# Side-chain changes in a nanobody against histidinol-phosphatase

The target was histidinol-phosphatase from Lachnospiraceae: MLANYHTHTIRCKHAAGSEREYIEAAIKKGYKILGFSDHVPQPYPEGFVSGIRMDMSELEDYTSTLVSLREEYKDKIQILIGYEVEYSHRFFDRLMDELRKFPLDYMILGQHFAPNEVDGFYVGAPTNDEDKLKAYVDLAIEGMETGLFTYLCHPDLMNYTGDEEKYLKHMRRIVEASIELDFPLELNVYGFIDGRHYPSDRFFKMASEMGAKFVIGCDAHDPRVLINPEDVPEFNEFLKRNKIEYGDNIVDIIRP

The starting binder was a nanobody (VHH): EVQLVESGGGVVQPGGSLRLSCAASGFPINKYRMSWVRQAPGKGPEWVSWILVYGGLIFYADSVKGRFTISRDNSKNTLYLQMNSLRPEDTALYYCARDYREGGMRLIEYSSQGTLVTVSS

Backbone model:
């Protein structure tokens, strides 16, 4: 695979490795494109501090560091400057005003909370509450409809443990929106190798049968997670049984 | 029945070494995320080392990196922790766990009862 768009930095408070170490690992793996997409800082109320994202004051240093490295490595690999972004009604417009002050190539949609991190619940926690399932699906589709994101990260992060018929009913709406909007769905490498509930057969079998487009995202929080599917036979087996083919993994970037 | 039985704890001088073992039964150890966890007196649990389910990736807490080595022997269905250059702050109850990660939280599915490691001059 020649591209990965889902790469974090140490700024998210739970990753390891310098930006340079990620770039060198990507070159060694034969990548032609590496996108940095750390957890975006959010314009949260005073007194709320997220444990998983950089501070808004770090935006200039984040982007200037990556611009400098992009120039240094321009003859070896294309480097994209971006974020993994939560969509929220409360914060999104102010967030976009701040991000547009700095270099920005792309965003990927990573919906970890509903309605947001301050007021909401963590989507990946197990639940049999159909209202939470619907709330996640509604919010993810709204984010996709903005036209500002390149693809949907770990679409099956929603950990619904209730009736499978209800799961598929609601999650099918994400796949329908993906097809209508030509919006790729991410197969998350780190989730797979860490043994998480995603990526899942129940979601990706449905999405593949419906004709969705896919992208592989490493979700790298360590340079060693920048891998190709053939490096992990079990992941390649997952792709095959769900009839998912990957080519060069290059997608059309949406510039926000 | 899933069981994890650890051994190899004891009292050692600073700078010494110990090797902990964790024998697993009821499941194949190479098909699950496996961890070593320690709990010092009056403190919460600390994950000191773990092996991911796939890809063969191994991780260490910064506090033990370069001194501790996790390994497994699939033929014996056993997890190991080699602890070198031990320090007084390594004193804790050590236990092995079959755990999983769910949205940034580490959740213990099964664990051993623990073996005490005391580093004291």

Numbering is sequential along each chain and follows no antibody scheme. The site consisted mostly of loops and helices. Binder residues 52–54 lay against the target's F192–G195 stretch, binder R33 formed a salt bridge with target D194, and other contacts reached target Y122, R196, D222, R224 and E234.

All structures and outcomes here were computed, not measured in an assay. Each round modified the best design so far, called the reference.

## Round 1: Y54L

Binder Y54 rested against target F192, I193 and E234, with a backbone hydrogen bond to I193. The Y54L variant showed reduced predicted binding and was dropped. It could not be placed reliably on the target, so a need for the broad aromatic ring was only a tentative inference.

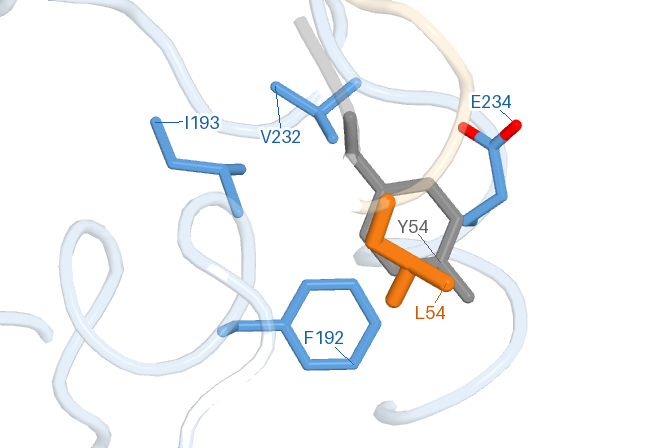
Y54L, with the old side chain in gray, the new in orange, and target F192, I193, V232 and E234 in blue. Only one of the repeated predictions is pictured each time, with dashes for its possible hydrogen bonds; a bond that most other predictions lack is treated as absent in the text.

## Round 2: V53A and E102D

Binder V53 touched target D194 and G195 and shared a backbone hydrogen bond with I193, while binder E102 grazed target Y122, A125 and P126. Predicted affinity for the pair was greatly improved, and it became the reference.

A53 kept only the backbone bond. D102 hydrogen-bonded to target Y122 and Y198 and formed a salt bridge with R196. Binder L57 and Y100 gained contacts, binder G103 lost its bond to target Y122, and binder R101 no longer crowded the like-charged target R196. The shorter acid probably fitted better, although neither change was tested alone.

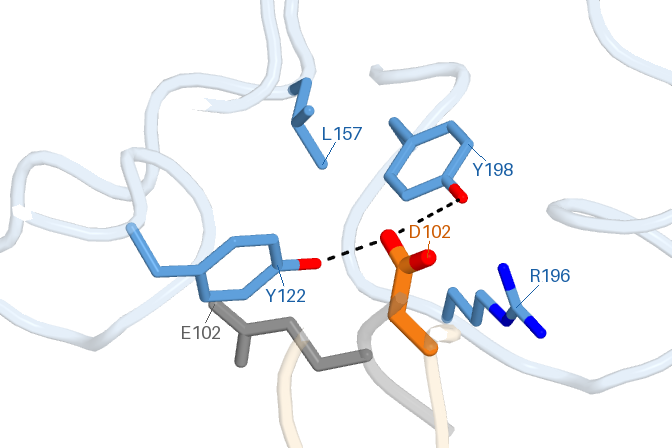
E102D, with the old binder laid onto the new pose, beside target Y122, L157, R196 and Y198.

## Round 3: Y54R

Arginine replaced the binder tyrosine lying against target F192, I193 and E234. With Y54R, recognition of the target was predicted to deteriorate sharply, and the reference stood. No dependable pose emerged, but a flexible, charged chain may have suited the two hydrophobic neighbors poorly.

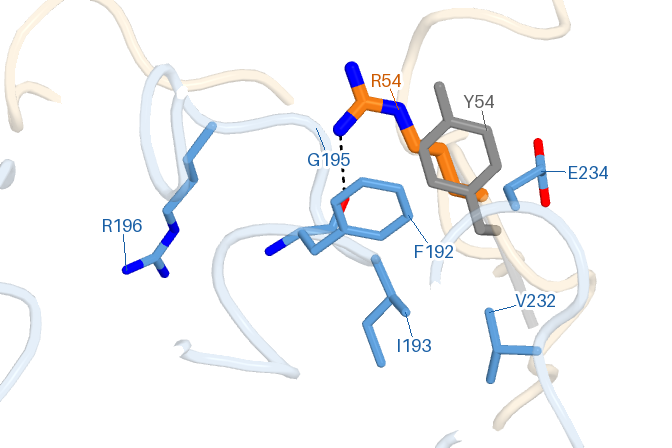
Y54R beside target F192, I193, G195, R196, V232 and E234.

## Round 4: L107Y

Binder L107 had no lasting contact with the target. Given L107Y, the variant was expected to roughly equal the reference in binding, and leucine stayed. Tyrosine found no steady partner either, which probably explained the indifference.

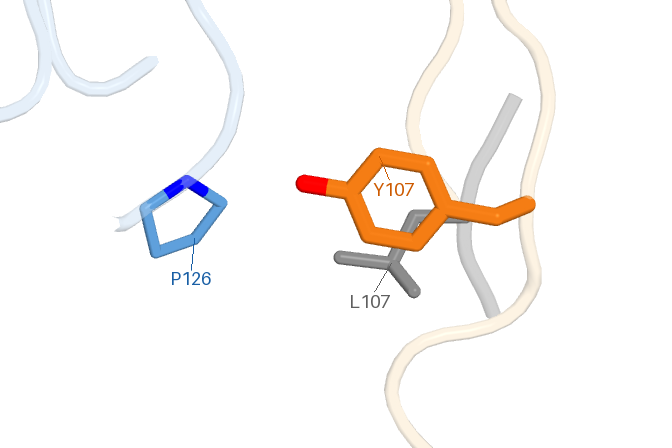
L107Y with target P126.

## Round 5: Y100H

Binder Y100 leaned on target R196 and H197. Computationally, the binder carrying Y100H bound less favorably than the reference and was set aside. Histidine kept only the R196 contact, and its smaller, more polar ring may have been a poorer match for this surface.

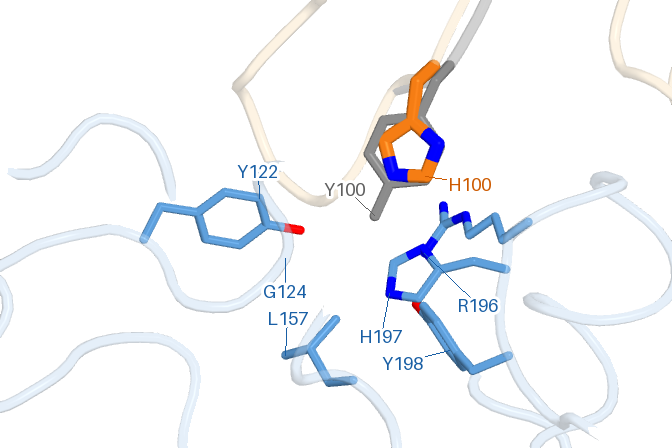
Y100H among target Y122, G124, L157, R196, H197 and Y198.

## Round 6: I58T

Binder I58 hydrogen-bonded through its backbone to target R224. The I58T variant showed improved predicted binding and became the reference. Threonine kept the same bond, while binder L52 gained contact with target Y190. A small repositioning may have helped, since the contacts at position 58 did not explain the gain.

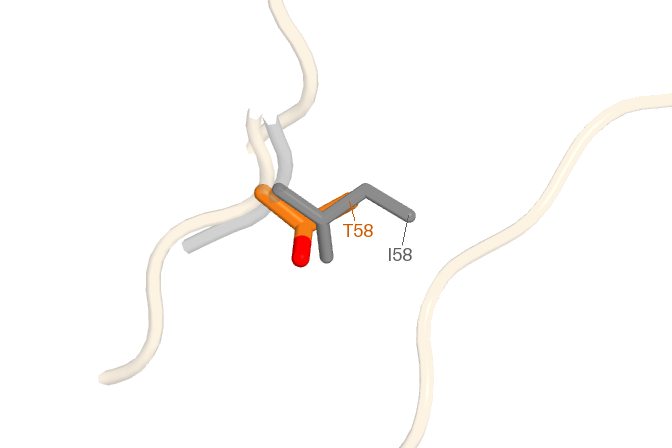
I58T, with no target residue near enough to be drawn.

## Round 7: Y54R

Y54R was tried on the updated reference, where binder Y54 still met target F192, I193 and E234. Predicted affinity was severely compromised, and tyrosine stayed. Again there was no reliable pose, suggesting that arginine was a poor fit with either residue at position 58.

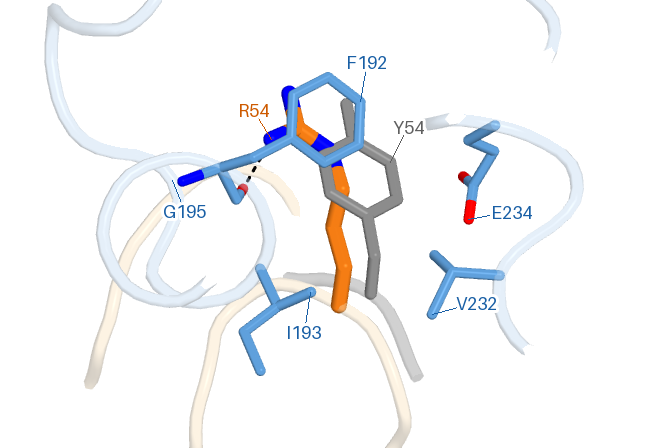
Y54R beside target F192, I193, G195, V232 and E234.

## Round 8: D102N

Binder D102 hydrogen-bonded to target Y122 and Y198 and paired with the charge of R196. With D102N, recognition was predicted to deteriorate, so aspartate remained.

Asparagine held on to Y122 alone. Binder G103 regained its bond to that tyrosine, and binder R33 lost a backbone bond to target D194. Because asparagine is about the size of aspartate but neutral, the result suggested that negative charge mattered near target R196.

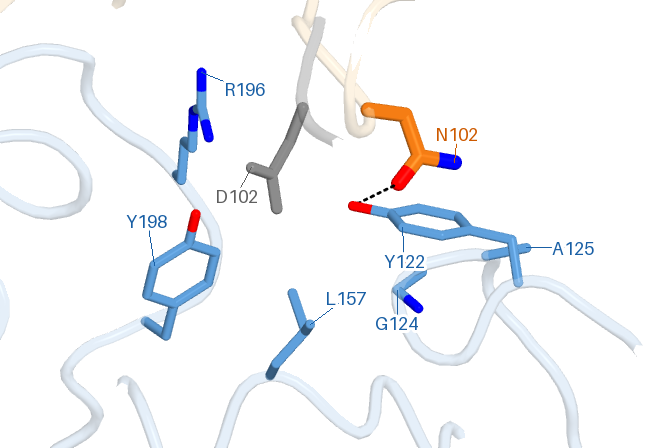
D102N among target Y122, G124, A125, L157, R196 and Y198.

## Round 9: G103D

Binder G103 only brushed target I52. Given G103D, the variant was expected to surpass the reference in binding, and it was carried forward.

The aspartate hydrogen-bonded to target H14, H39 and H112, and binder M105 settled against target A125 and P126. There were costs: D103 sat near the acidic target residues E84 and D219, binder D102 lost its salt bridge and its bond to target Y198, and binder R33 lost its backbone bond to target D194. Reaching the histidine cluster apparently outweighed them.

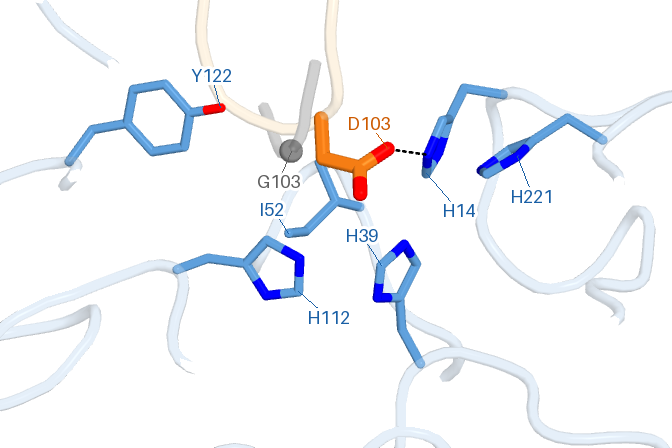
G103D among target H14, H39, I52, H112, Y122 and H221.

## Round 10: K31E and M105Q

Binder K31 skimmed target G195, while binder M105 lay across target Y122, A125 and P126. Computationally, the binder carrying K31E and M105Q bound less well than the reference, and neither change was kept. E31 remained peripheral, and Q105 touched only Y122. Polar glutamine may have suited this nonpolar patch less well, though the charge reversal at 31 could also have contributed.

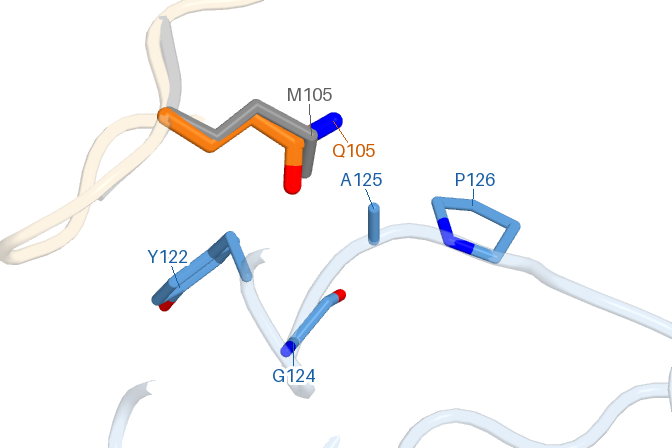
M105Q beside target Y122, G124, A125 and P126.

## Round 11: Y54K

Lysine replaced binder Y54, the partner of target F192, I193 and E234. The Y54K variant showed greatly reduced predicted binding and was dropped. Lysine kept those neighbors and the backbone bond, with mixed shifts elsewhere, so contacts alone did not explain the loss. A flat ring probably covered this patch better than a thin, charged chain.

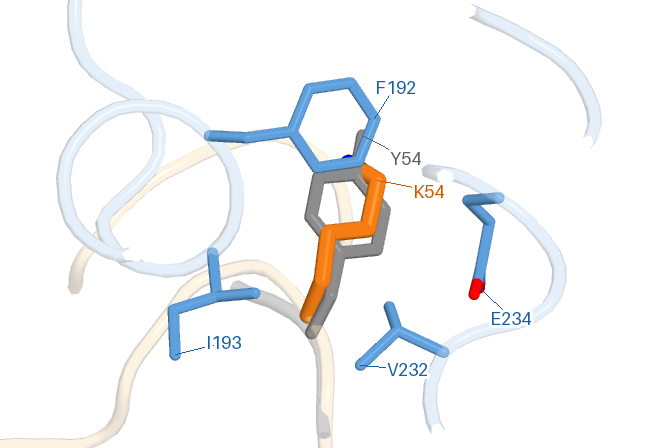
Y54K beside target F192, I193, V232 and E234.

## Round 12: L52R

Binder L52 nestled against target Y190, I193 and D194. Predicted affinity for L52R was severely compromised, and leucine stayed. Arginine kept these contacts and added a salt bridge to D194, but the binder lost a hydrogen bond to target H197 and contact with P126. Since binder R33 already paired with D194, another bulky cation may have brought more strain than benefit.

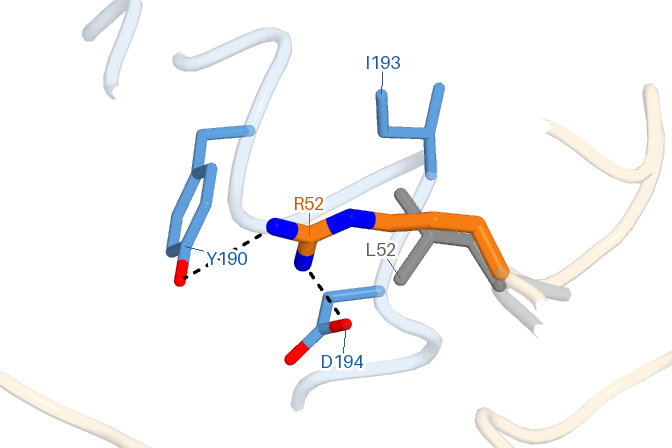
L52R beside target Y190, I193 and D194.

## Round 13: Y100I and D102E

Binder Y100 touched target R196 and hydrogen-bonded to H197, while binder D102 engaged target Y122 and R196. With both changes, recognition was predicted to continue essentially unaltered, and the reference stood.

I100 had no steady contact, whereas E102 reproduced the contacts of aspartate. The tyrosine thus seemed dispensable in this setting, although one change could have offset the other.

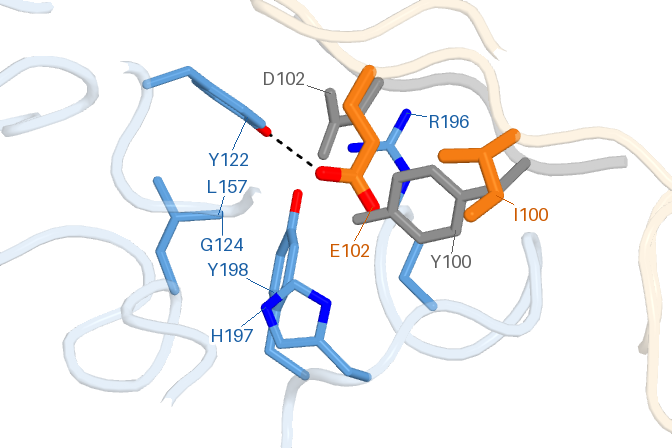
D102E and Y100I among target Y122, G124, L157, R196, H197 and Y198.

## Round 14: L52I

Binder L52, in contact with target Y190, I193 and D194, was exchanged for its isomer. Given L52I, the variant was expected to fall short of the reference in binding, and it was not kept. Isoleucine no longer reached Y190. It branches closer to the backbone, so shape probably mattered here as well as hydrophobicity.

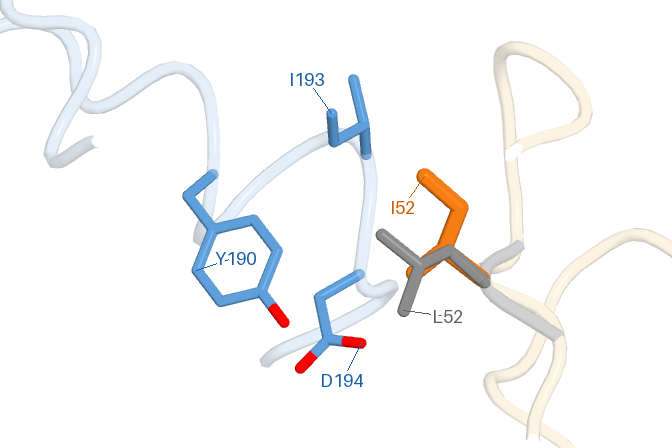
L52I beside target Y190, I193 and D194.

## Round 15: L52F and L57E

Binder L52 met target Y190, I193 and D194, and binder L57 rested on target R224. Computationally, the binder carrying L52F and L57E bound far less favorably than the reference, which was retained.

F52 additionally reached target V225, and E57 formed a salt bridge with R224. Other contacts rearranged, with the bond to target H197 and the contact with P126 lost as in round 12. Excess bulk at 52 was a plausible cause, but its effect could not be separated from that of L57E.

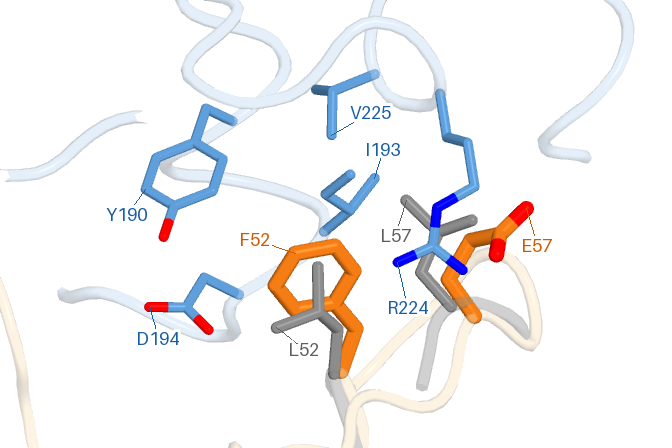
L52F and L57E among target Y190, I193, D194, R224 and V225.

## Round 16: Y54F and G104F

Binder Y54 lay against target F192, I193 and E234, and binder G104 scarcely reached target Y122. The double variant showed essentially unchanged predicted binding, and the reference stood.

F54 preserved the contacts of tyrosine, suggesting that the ring mattered more than the hydroxyl. F104 met target I52, H112, F113 and Y122, but binder D103 lost its bond to H112 and its packing against target H39. Gains and losses may have cancelled.

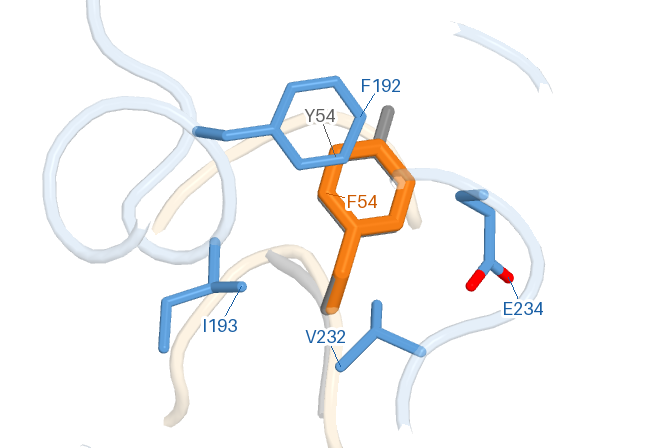
Y54F beside target F192, I193, V232 and E234.

## The resulting design

The best design came from round 9, carried V53A, I58T, E102D and G103D, and was predicted to bind far better than the start: EVQLVESGGGVVQPGGSLRLSCAASGFPINKYRMSWVRQAPGKGPEWVSWILAYGGLTFYADSVKGRFTISRDNSKNTLYLQMNSLRPEDTALYYCARDYRDDGMRLIEYSSQGTLVTVSS

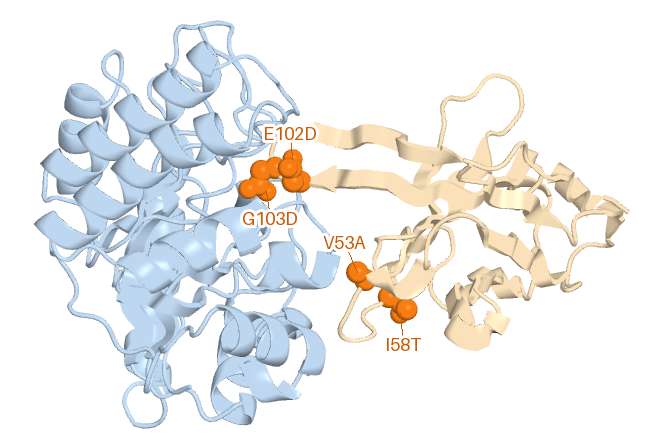
The final complex, with the target in pale blue, the binder in pale orange, and side chains that differ from the start as orange spheres.

## What the target wants

Around target I193, the predictions favored leucine at binder position 52 and an aromatic ring at 54, alongside backbone bonds from 53 and 54 and a salt bridge from binder R33 to target D194. Across the site, they favored an acid at binder 102 near target Y122 and R196, and aspartate at 103 facing the target's histidines. Threonine was preferred to isoleucine at 58. Alanine at 53 and methionine at 105 had support only from paired changes.

The predictions argued against leucine or a positive charge at binder 54, isoleucine or arginine (and possibly phenylalanine) at 52, histidine at 100, and asparagine at 102. An added salt bridge did not guarantee better predicted binding: the side chain apparently had to fit its surroundings as well.